Engineer: The target is holo-[acyl-carrier-protein] synthase from Azoarcus sp.: MIHGIGTDIVHIARIRTSLERHGERFAERILAESEREAWRASRDPARFLAKRFAAKEAFGKALGTGVAVPATLHAVAVDHDALGKPLYRYGDGLQTYLDDRRLNAHLSLTDENDYVVAFAVIETR

The starting binder is a nanobody, numbered sequentially along its chain: EVQLVESGGGLVQAGGSLRLSCVASGIDELSFYKAWYRQPPGNERDWVATITFSSIYYADSVKGRFTVSRDNAKNTLYLQMNSLEPEDTATYYCWDLIYDIWGQGTLVTVSS

Here is the predicted structure of the unmutated complex.
Amino acid sequence: MIHGIGTDIVHIARIRTSLERHGERFAERILAESEREAWRASRDPARFLAKRFAAKEAFGKALGTGVAVPATLHAVAVDHDALGKPLYRYGDGLQTYLDDRRLNAHLSLTDENDYVVAFAVIETR
Amino acid sequence: EVQLVESGGGLVQAGGSLRLSCVASGIDELSFYKAWYRQPPGNERDWVATITFSSIYYADSVKGRFTVSRDNAKNTLYLQMNSLEPEDTATYYCWDLIYDIWGQGTLVTVSS
Repeated sequence: MIHGIGTDIVHIARIRTSLERHGERFAERILAESEREAWRASRDPARFLAKRFAAKEAFGKALGTGVAVPATLHAVAVDHDALGKPLYRYGDGLQTYLDDRRLNAHLSLTDENDYVVAFAVIETR
Repeated sequence: EVQLVESGGGLVQAGGSLRLSCVASGIDELSFYKAWYRQPPGNERDWVATITFSSIYYADSVKGRFTVSRDNAKNTLYLQMNSLEPEDTATYYCWDLIYDIWGQGTLVTVSS
């Protein structure tokens, strides 16, 4: 059963401008600890951040809380499976919250030139 | 120095309206992730609303009554509060993501 859906679109230039003005502090506010090494290695740091921000916004919308406790920017991370598909990973508190409610989330990401789109579906098991 | 200053609080009767302001100084307009929180007397600080460059979210208790907006030219975040109820009585704070700072708060008292 569908618990919720969320979509988000991010203009990469807005992320790039914020990153230029605020440096790594901006990235650290968006990225979970587990995501920071990959970000530092990225060939396009602004696009990387835009994808992560959009995915986390979409998750918060799908969950119904927005990006707020328990689904904070640091509590939600993006990872990839063996086939390279994007998926969500969670900090312990958020993982427990989702397990208690039997919630599973799915992520789809795409980007084109100037924009990133994220789509999240949260379902009950 | 980086500061947030809330204003616009006051005493209002139930059903009334107020608009709160949060003026930022020492912060540029590109801080696009801001929030409103409130602390009712004798209670913990509760989330009210968040604004990003792409989305606005509201707590269930305020949806349809409160509206967040911003004026980037004035470096100001607004909270328009309509149909106020006594349970909206609280000190209202704004918060900035980039600097992780809070304002001093502005008191809103809603009387029956």

Where does it sit?

Analyst: Mostly on helices, where the target offers hydrophobic Phe26 and Phe53 among charged Arg14, Arg21, Arg29, Glu57 and Lys61. Its strand residue Asp8 and the loop around Gly66 also take part. All structures and effects here come from computation, and none from experiment.

Engineer: What happens with valine in place of the binder's Tyr57 and arginine in place of Tyr99?

Analyst: The pair ranks worse. In CDR2, Tyr57 hydrogen-bonds to target Glu57 and lies against Lys61 and Gly66; in CDR3, Tyr99 rests on target His22. The variant has no reliable pose, but valine cannot supply that hydrogen bond.

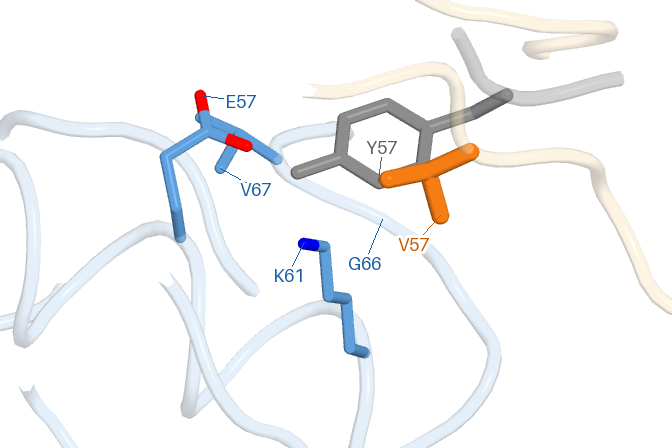
Valine in place of Tyr57 near target Glu57, Lys61 and Gly66, with the old side chain gray, the new orange and target residues blue. In every panel, a dashed line is a polar contact in that particular model; a bond that most other predictions lack is treated as absent in the text.

Engineer: And leucine in place of both Phe53 and Tyr57 in CDR2?

Analyst: A predicted loss, with no dependable placement. The binder's Phe53 contacts target Arg14 and Phe53. Both replacements keep hydrophobic bulk, but Tyr57's hydroxyl goes again, which may matter.

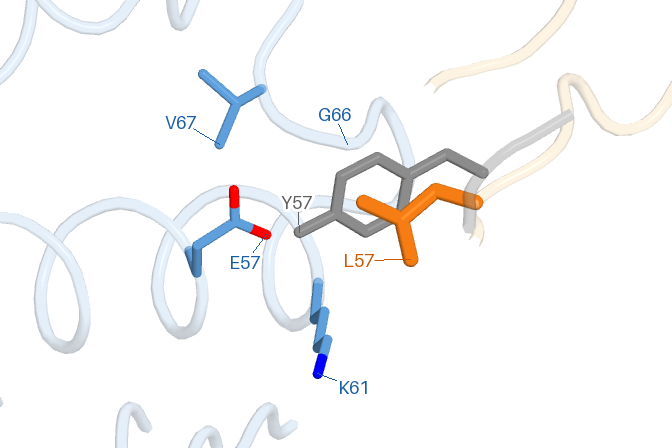
Leucine in place of Tyr57, with target Glu57, Lys61 and Gly66.

Engineer: Next, phenylalanine in place of Leu30 in CDR1 and glutamate in place of Ile98 in CDR3?

Analyst: This is expected to enhance affinity and becomes the working design. Leu30 leaned on target Arg21, while Phe30 finds no lasting partner. Ile98 touched only target Phe26; Glu98 keeps that contact, reaches His22, hydrogen-bonds to Ser18 and makes a backbone hydrogen bond with Arg29. Glutamate plausibly suits this partly polar patch, though its contribution isn't isolated.

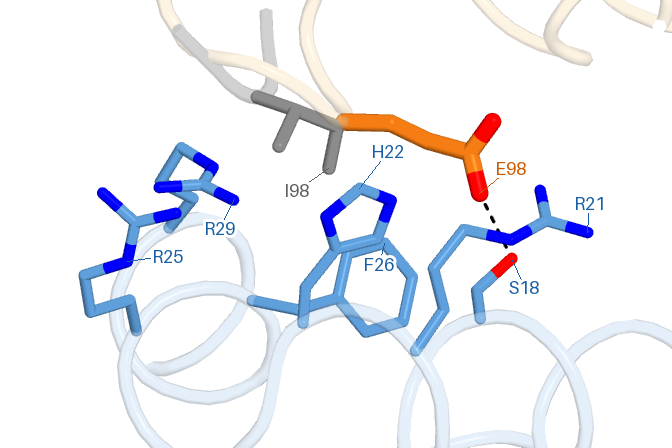
Glutamate in place of Ile98, with target Ser18, His22, Phe26 and Arg29.

Engineer: What about asparagine in place of Tyr33, aspartate in place of Tyr57 and arginine in place of Tyr99?

Analyst: That step ranks far worse, and its pose is uncertain. It removes rings lying against target Phe53, Gly66 and His22, and aspartate could repel target Glu57.

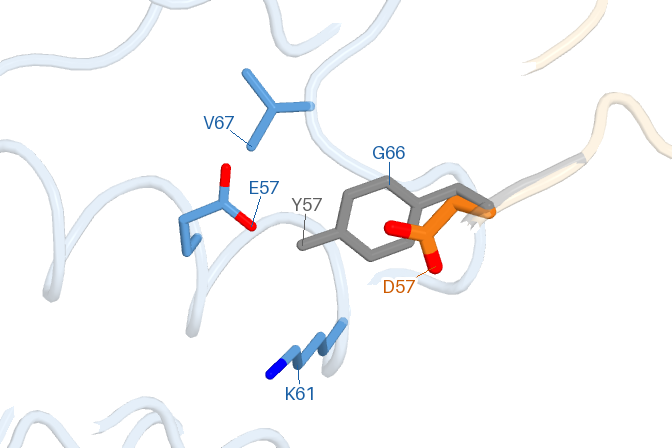
Aspartate in place of Tyr57, overlaid on the earlier pose, with target Glu57 and Lys61.

Engineer: Methionine in place of Phe32, with tyrosine in place of Ser55?

Analyst: A large predicted loss. The binder's Phe32 sits against target Phe26 and Phe53, and Ser55 hydrogen-bonds to target Lys61. Flexible methionine may fit less snugly, or tyrosine may crowd the lysine; no trustworthy pose settles it.

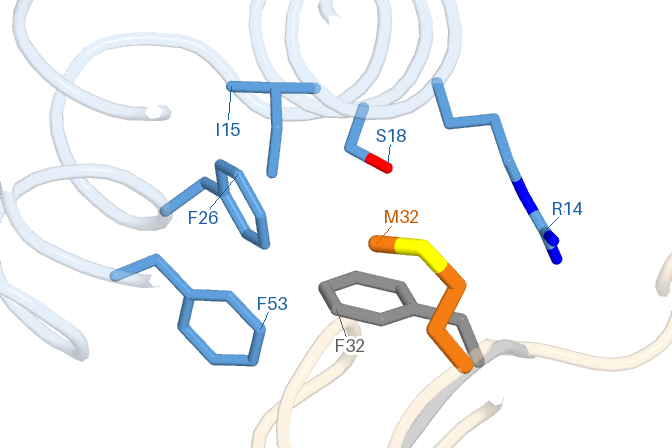
Methionine in place of Phe32, with target Arg14, Phe26 and Phe53.

Engineer: How do tyrosine in place of the binder's Phe53 and isoleucine in place of Leu97 fare?

Analyst: They are strongly disfavored by the calculation, leaving the placement unresolved. Phe53 rests on target Arg14, while Leu97 contacts target Leu73 and Arg29, with a backbone hydrogen bond to the latter. These contacts don't explain why such conservative replacements cost so much.

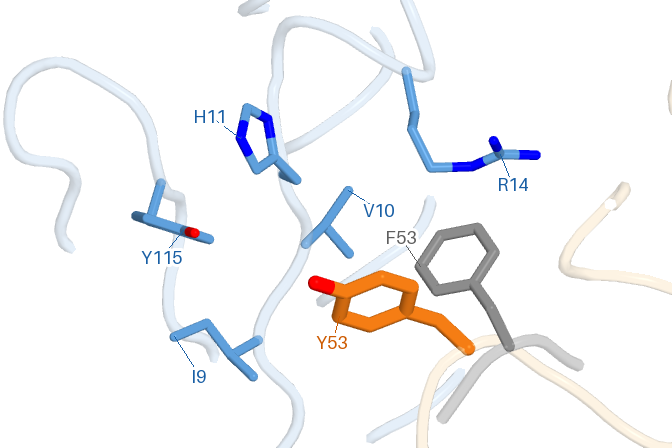
Tyrosine in place of binder Phe53, with target Val10, His11 and Arg14.

Engineer: Tryptophan in place of Thr50, and serine in place of Glu98?

Analyst: These are expected to reduce affinity, and no clear pose emerges. Thr50 has no regular target contact, so tryptophan adds bulk without an evident partner. Serine is probably too short to span target Ser18, His22 and Phe26 as Glu98 does.

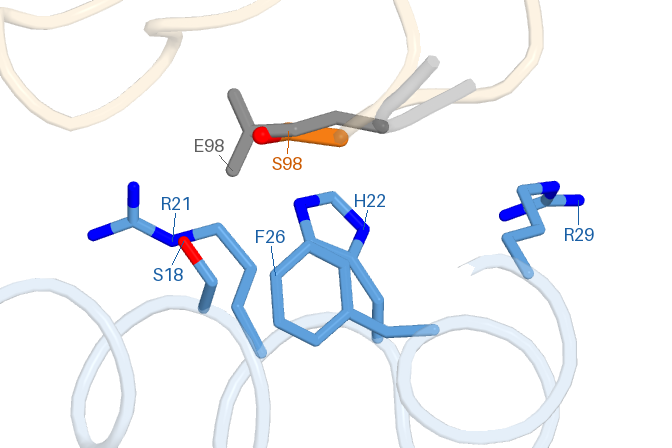
Serine in place of Glu98, with target Ser18, His22 and Phe26.

Engineer: Suppose we take isoleucine in place of Tyr33 and arginine in place of Tyr57.

Analyst: The design ranks much worse and cannot be placed reliably. Tyr33's ring no longer meets target Phe53. Arginine could in principle pair with target Glu57, but may not reproduce Tyr57's flat contact with Gly66.

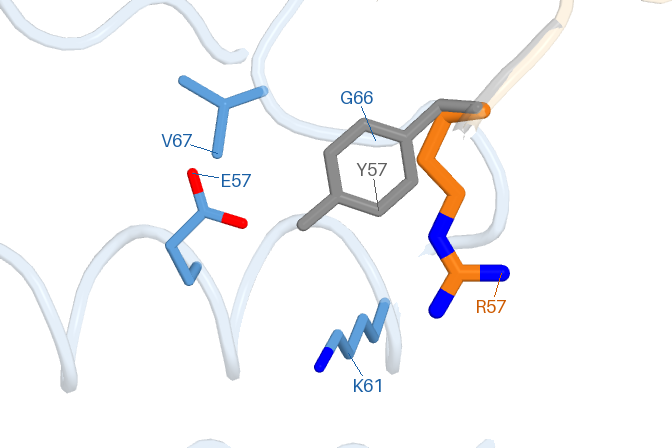
Arginine in place of Tyr57, overlaid on the earlier pose, with target Glu57 and Gly66.

Engineer: What of isoleucine in place of Phe32 and leucine in place of the binder's Phe53?

Analyst: A predicted gain, and both enter the working design. Ile32 keeps target Phe26 and Phe53 and adds Arg14, which Leu53 now only grazes. The binder's Thr52 gains packing and a hydrogen bond with target Glu57. Tyr33 trades target Phe53 for a hydrogen bond to Val67's backbone, and Glu98 loses target His22. Smaller side chains may let the loops settle differently. Leu53 also appeared in an earlier loss, which hints that losing Tyr57 was the trouble there.

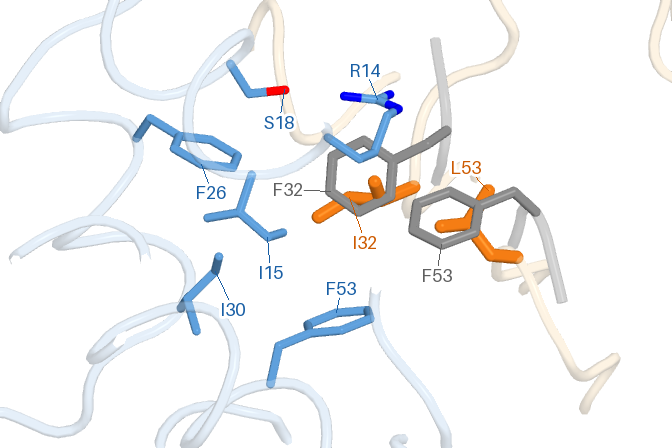
Isoleucine in place of Phe32 and leucine in place of binder Phe53, with target Arg14, Phe26 and Phe53.

Engineer: Then glutamate in place of Leu53 and asparagine in place of Leu97?

Analyst: Predicted affinity drops sharply, with no convincing pose. Leu53 only brushes target Arg14, but Leu97 lies against target Phe26 and Arg29. Polar asparagine is probably a poor cover for that aromatic ring.

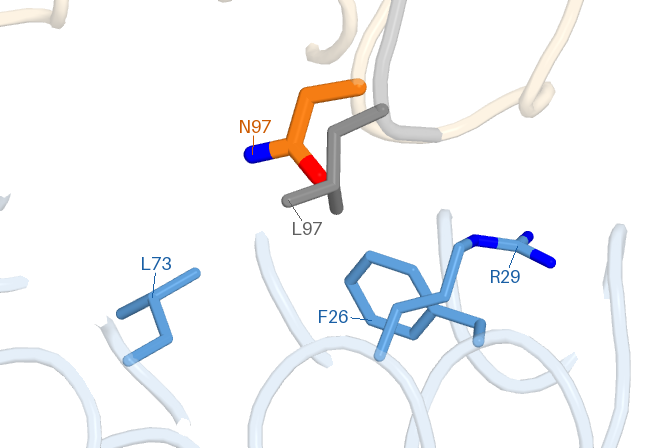
Asparagine in place of Leu97, overlaid on the earlier pose, with target Phe26 and Arg29.

Engineer: Glycine in place of Ile32, with histidine in place of Ser54?

Analyst: The calculation heavily disfavors them and gives no firm placement. Glycine removes the side chain lying among target Arg14, Phe26 and Phe53. Histidine may be too large where Ser54 hydrogen-bonds to target Asp8 and Lys61.

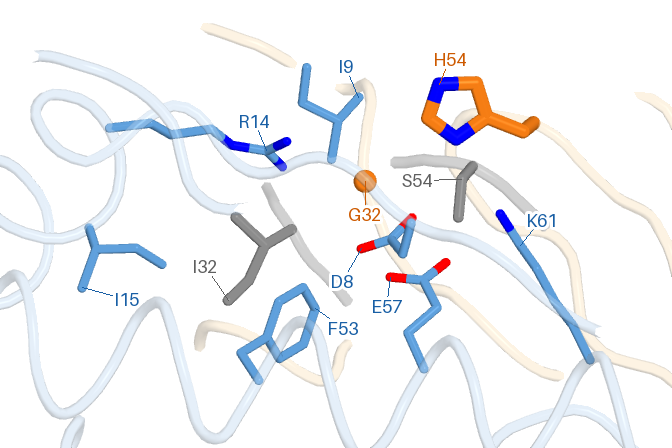
Glycine in place of Ile32 and histidine in place of Ser54, with target Asp8, Phe53 and Lys61.

Engineer: How about proline in place of Asp28, leucine in place of Tyr33 and glycine in place of Ser55?

Analyst: This ranks better, and all three join the working design. Pro28, like Asp28, just skims target Arg21. Leu33 gives up the hydrogen bond to target Val67 and only grazes Leu73, where tyrosine packed. Gly55 drops faint contacts with target Glu57 and Lys61, and Tyr99 loses a hydrogen bond to target Arg21. The contacts don't explain the gain; proline and glycine might favor a suitable loop shape.

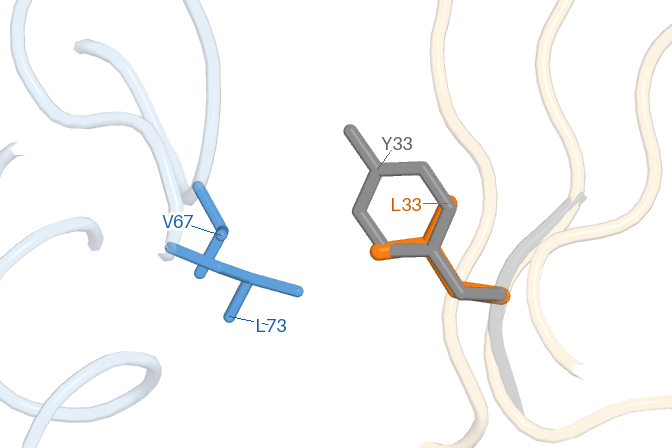
Leucine in place of Tyr33, with target Val67 and Leu73.

Engineer: And glutamine in place of Leu97, plus valine in place of Glu98?

Analyst: A steep predicted loss, without a credible pose. Both original residues contact target Phe26, and Glu98 now has a salt bridge to target Arg14 besides its hydrogen bond to Ser18. Valine can make neither bond, and glutamine makes the neighboring position polar.

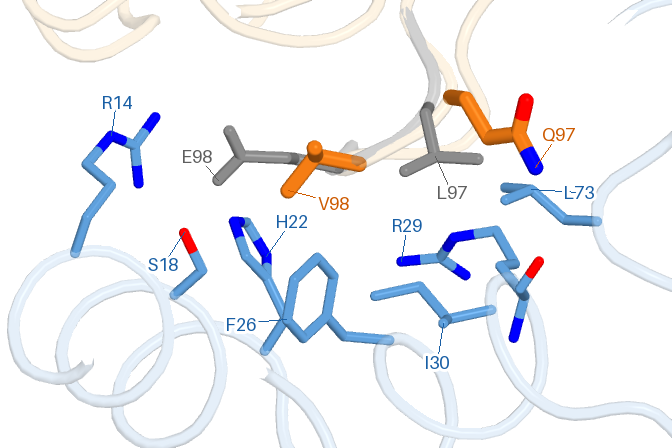
Glutamine in place of Leu97 and valine in place of Glu98, overlaid on the earlier pose, with target Arg14, Ser18 and Phe26.

Engineer: What about tryptophan in place of Pro28 and tyrosine in place of both Glu29 and Ser54?

Analyst: They are expected to reduce affinity greatly, and the pose is indeterminate. Pro28 hardly meets the target, but Glu29 forms a salt bridge with target Arg14, and Ser54 hydrogen-bonds to target Asp8, Glu57 and Lys61. Large rings forfeit the charge pair and probably crowd that network.

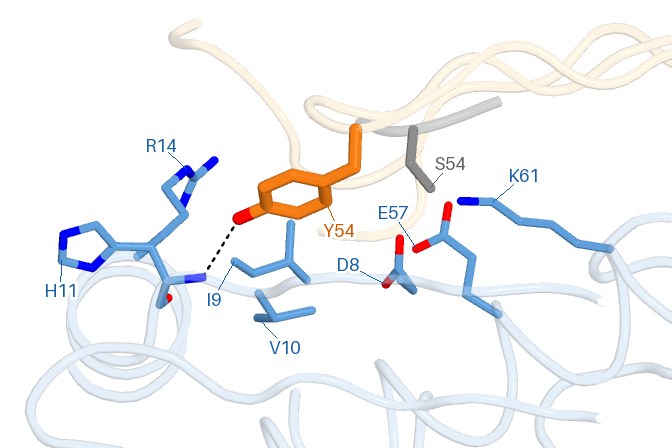
Tyrosine in place of Ser54, with target Asp8, Glu57 and Lys61.

Engineer: Aspartate in place of Pro28, phenylalanine in place of Ile32 and asparagine in place of Thr52?

Analyst: The combination ranks far worse and has no dependable pose. The first two restore starting residues, beside target Arg21 and the Phe26 patch respectively, though they may no longer suit the altered loops. Asparagine could also disturb Thr52's hydrogen bond to target Glu57.

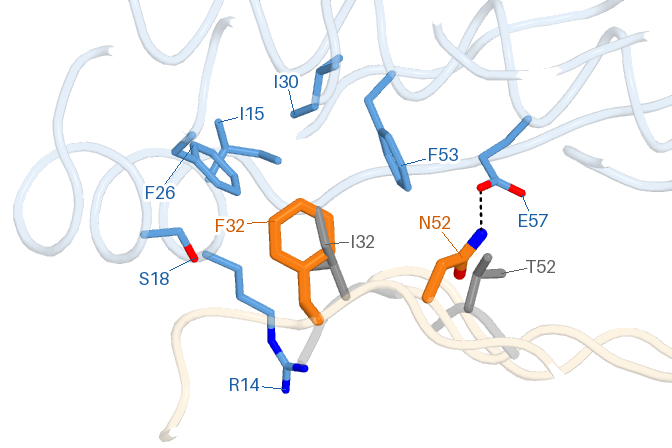
Phenylalanine in place of Ile32 and asparagine in place of Thr52, with target Phe26, Phe53 and Glu57.

Engineer: And leucine in place of Phe30, asparagine in place of Ser31 and tyrosine in place of Asp100?

Analyst: Strongly disfavored by the calculation, with the placement in doubt. Phe30's backbone hydrogen-bonds to target Arg14, which Ser31 scarcely reaches. Losing Asp100's salt bridge to target Arg29 is a plausible cause, though untested alone.

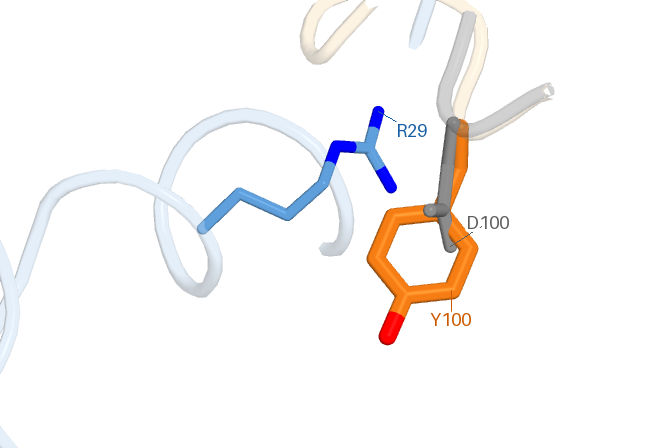
Tyrosine in place of Asp100, overlaid on the earlier pose, with target Arg29.

Engineer: Which design comes out best?

Analyst: The working design carrying Pro28, Phe30, Ile32, Leu33, Leu53, Gly55 and Glu98: EVQLVESGGGLVQAGGSLRLSCVASGIPEFSILKAWYRQPPGNERDWVATITLSGIYYADSVKGRFTVSRDNAKNTLYLQMNSLEPEDTATYYCWDLEYDIWGQGTLVTVSS

It ranks far better than the start, with moderate confidence in its predicted interface.

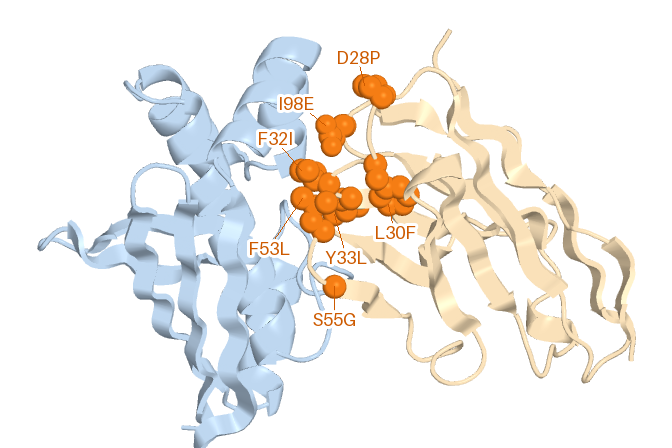
The final complex, target pale blue and binder pale orange, with side chains that differ from the start as orange spheres.

Engineer: So what does this target want?

Analyst: The predictions favor hydrophobic contacts flanked by matched polar ones. The binder's Ile32 covers target Phe26 and Phe53, Leu97 adds to the packing on Phe26, Trp47 rests on target Ala68, and Tyr99 on target His22. Acidic binder residues meet the target's arginines: Glu29 and Glu98 pair with Arg14, and Asp100 with Arg29. In CDR2, small hydroxyl side chains at 52 and 54, together with Tyr57, hydrogen-bond to target Glu57, and Ser54 also reaches Asp8 and Lys61.

The calculation disfavors designs that replace binder Tyr57, put bulk at 54, make 97 polar, strip the side chain from 32 or remove those acidic residues. Because the replacements come in groups, each of these preferences remains an inference.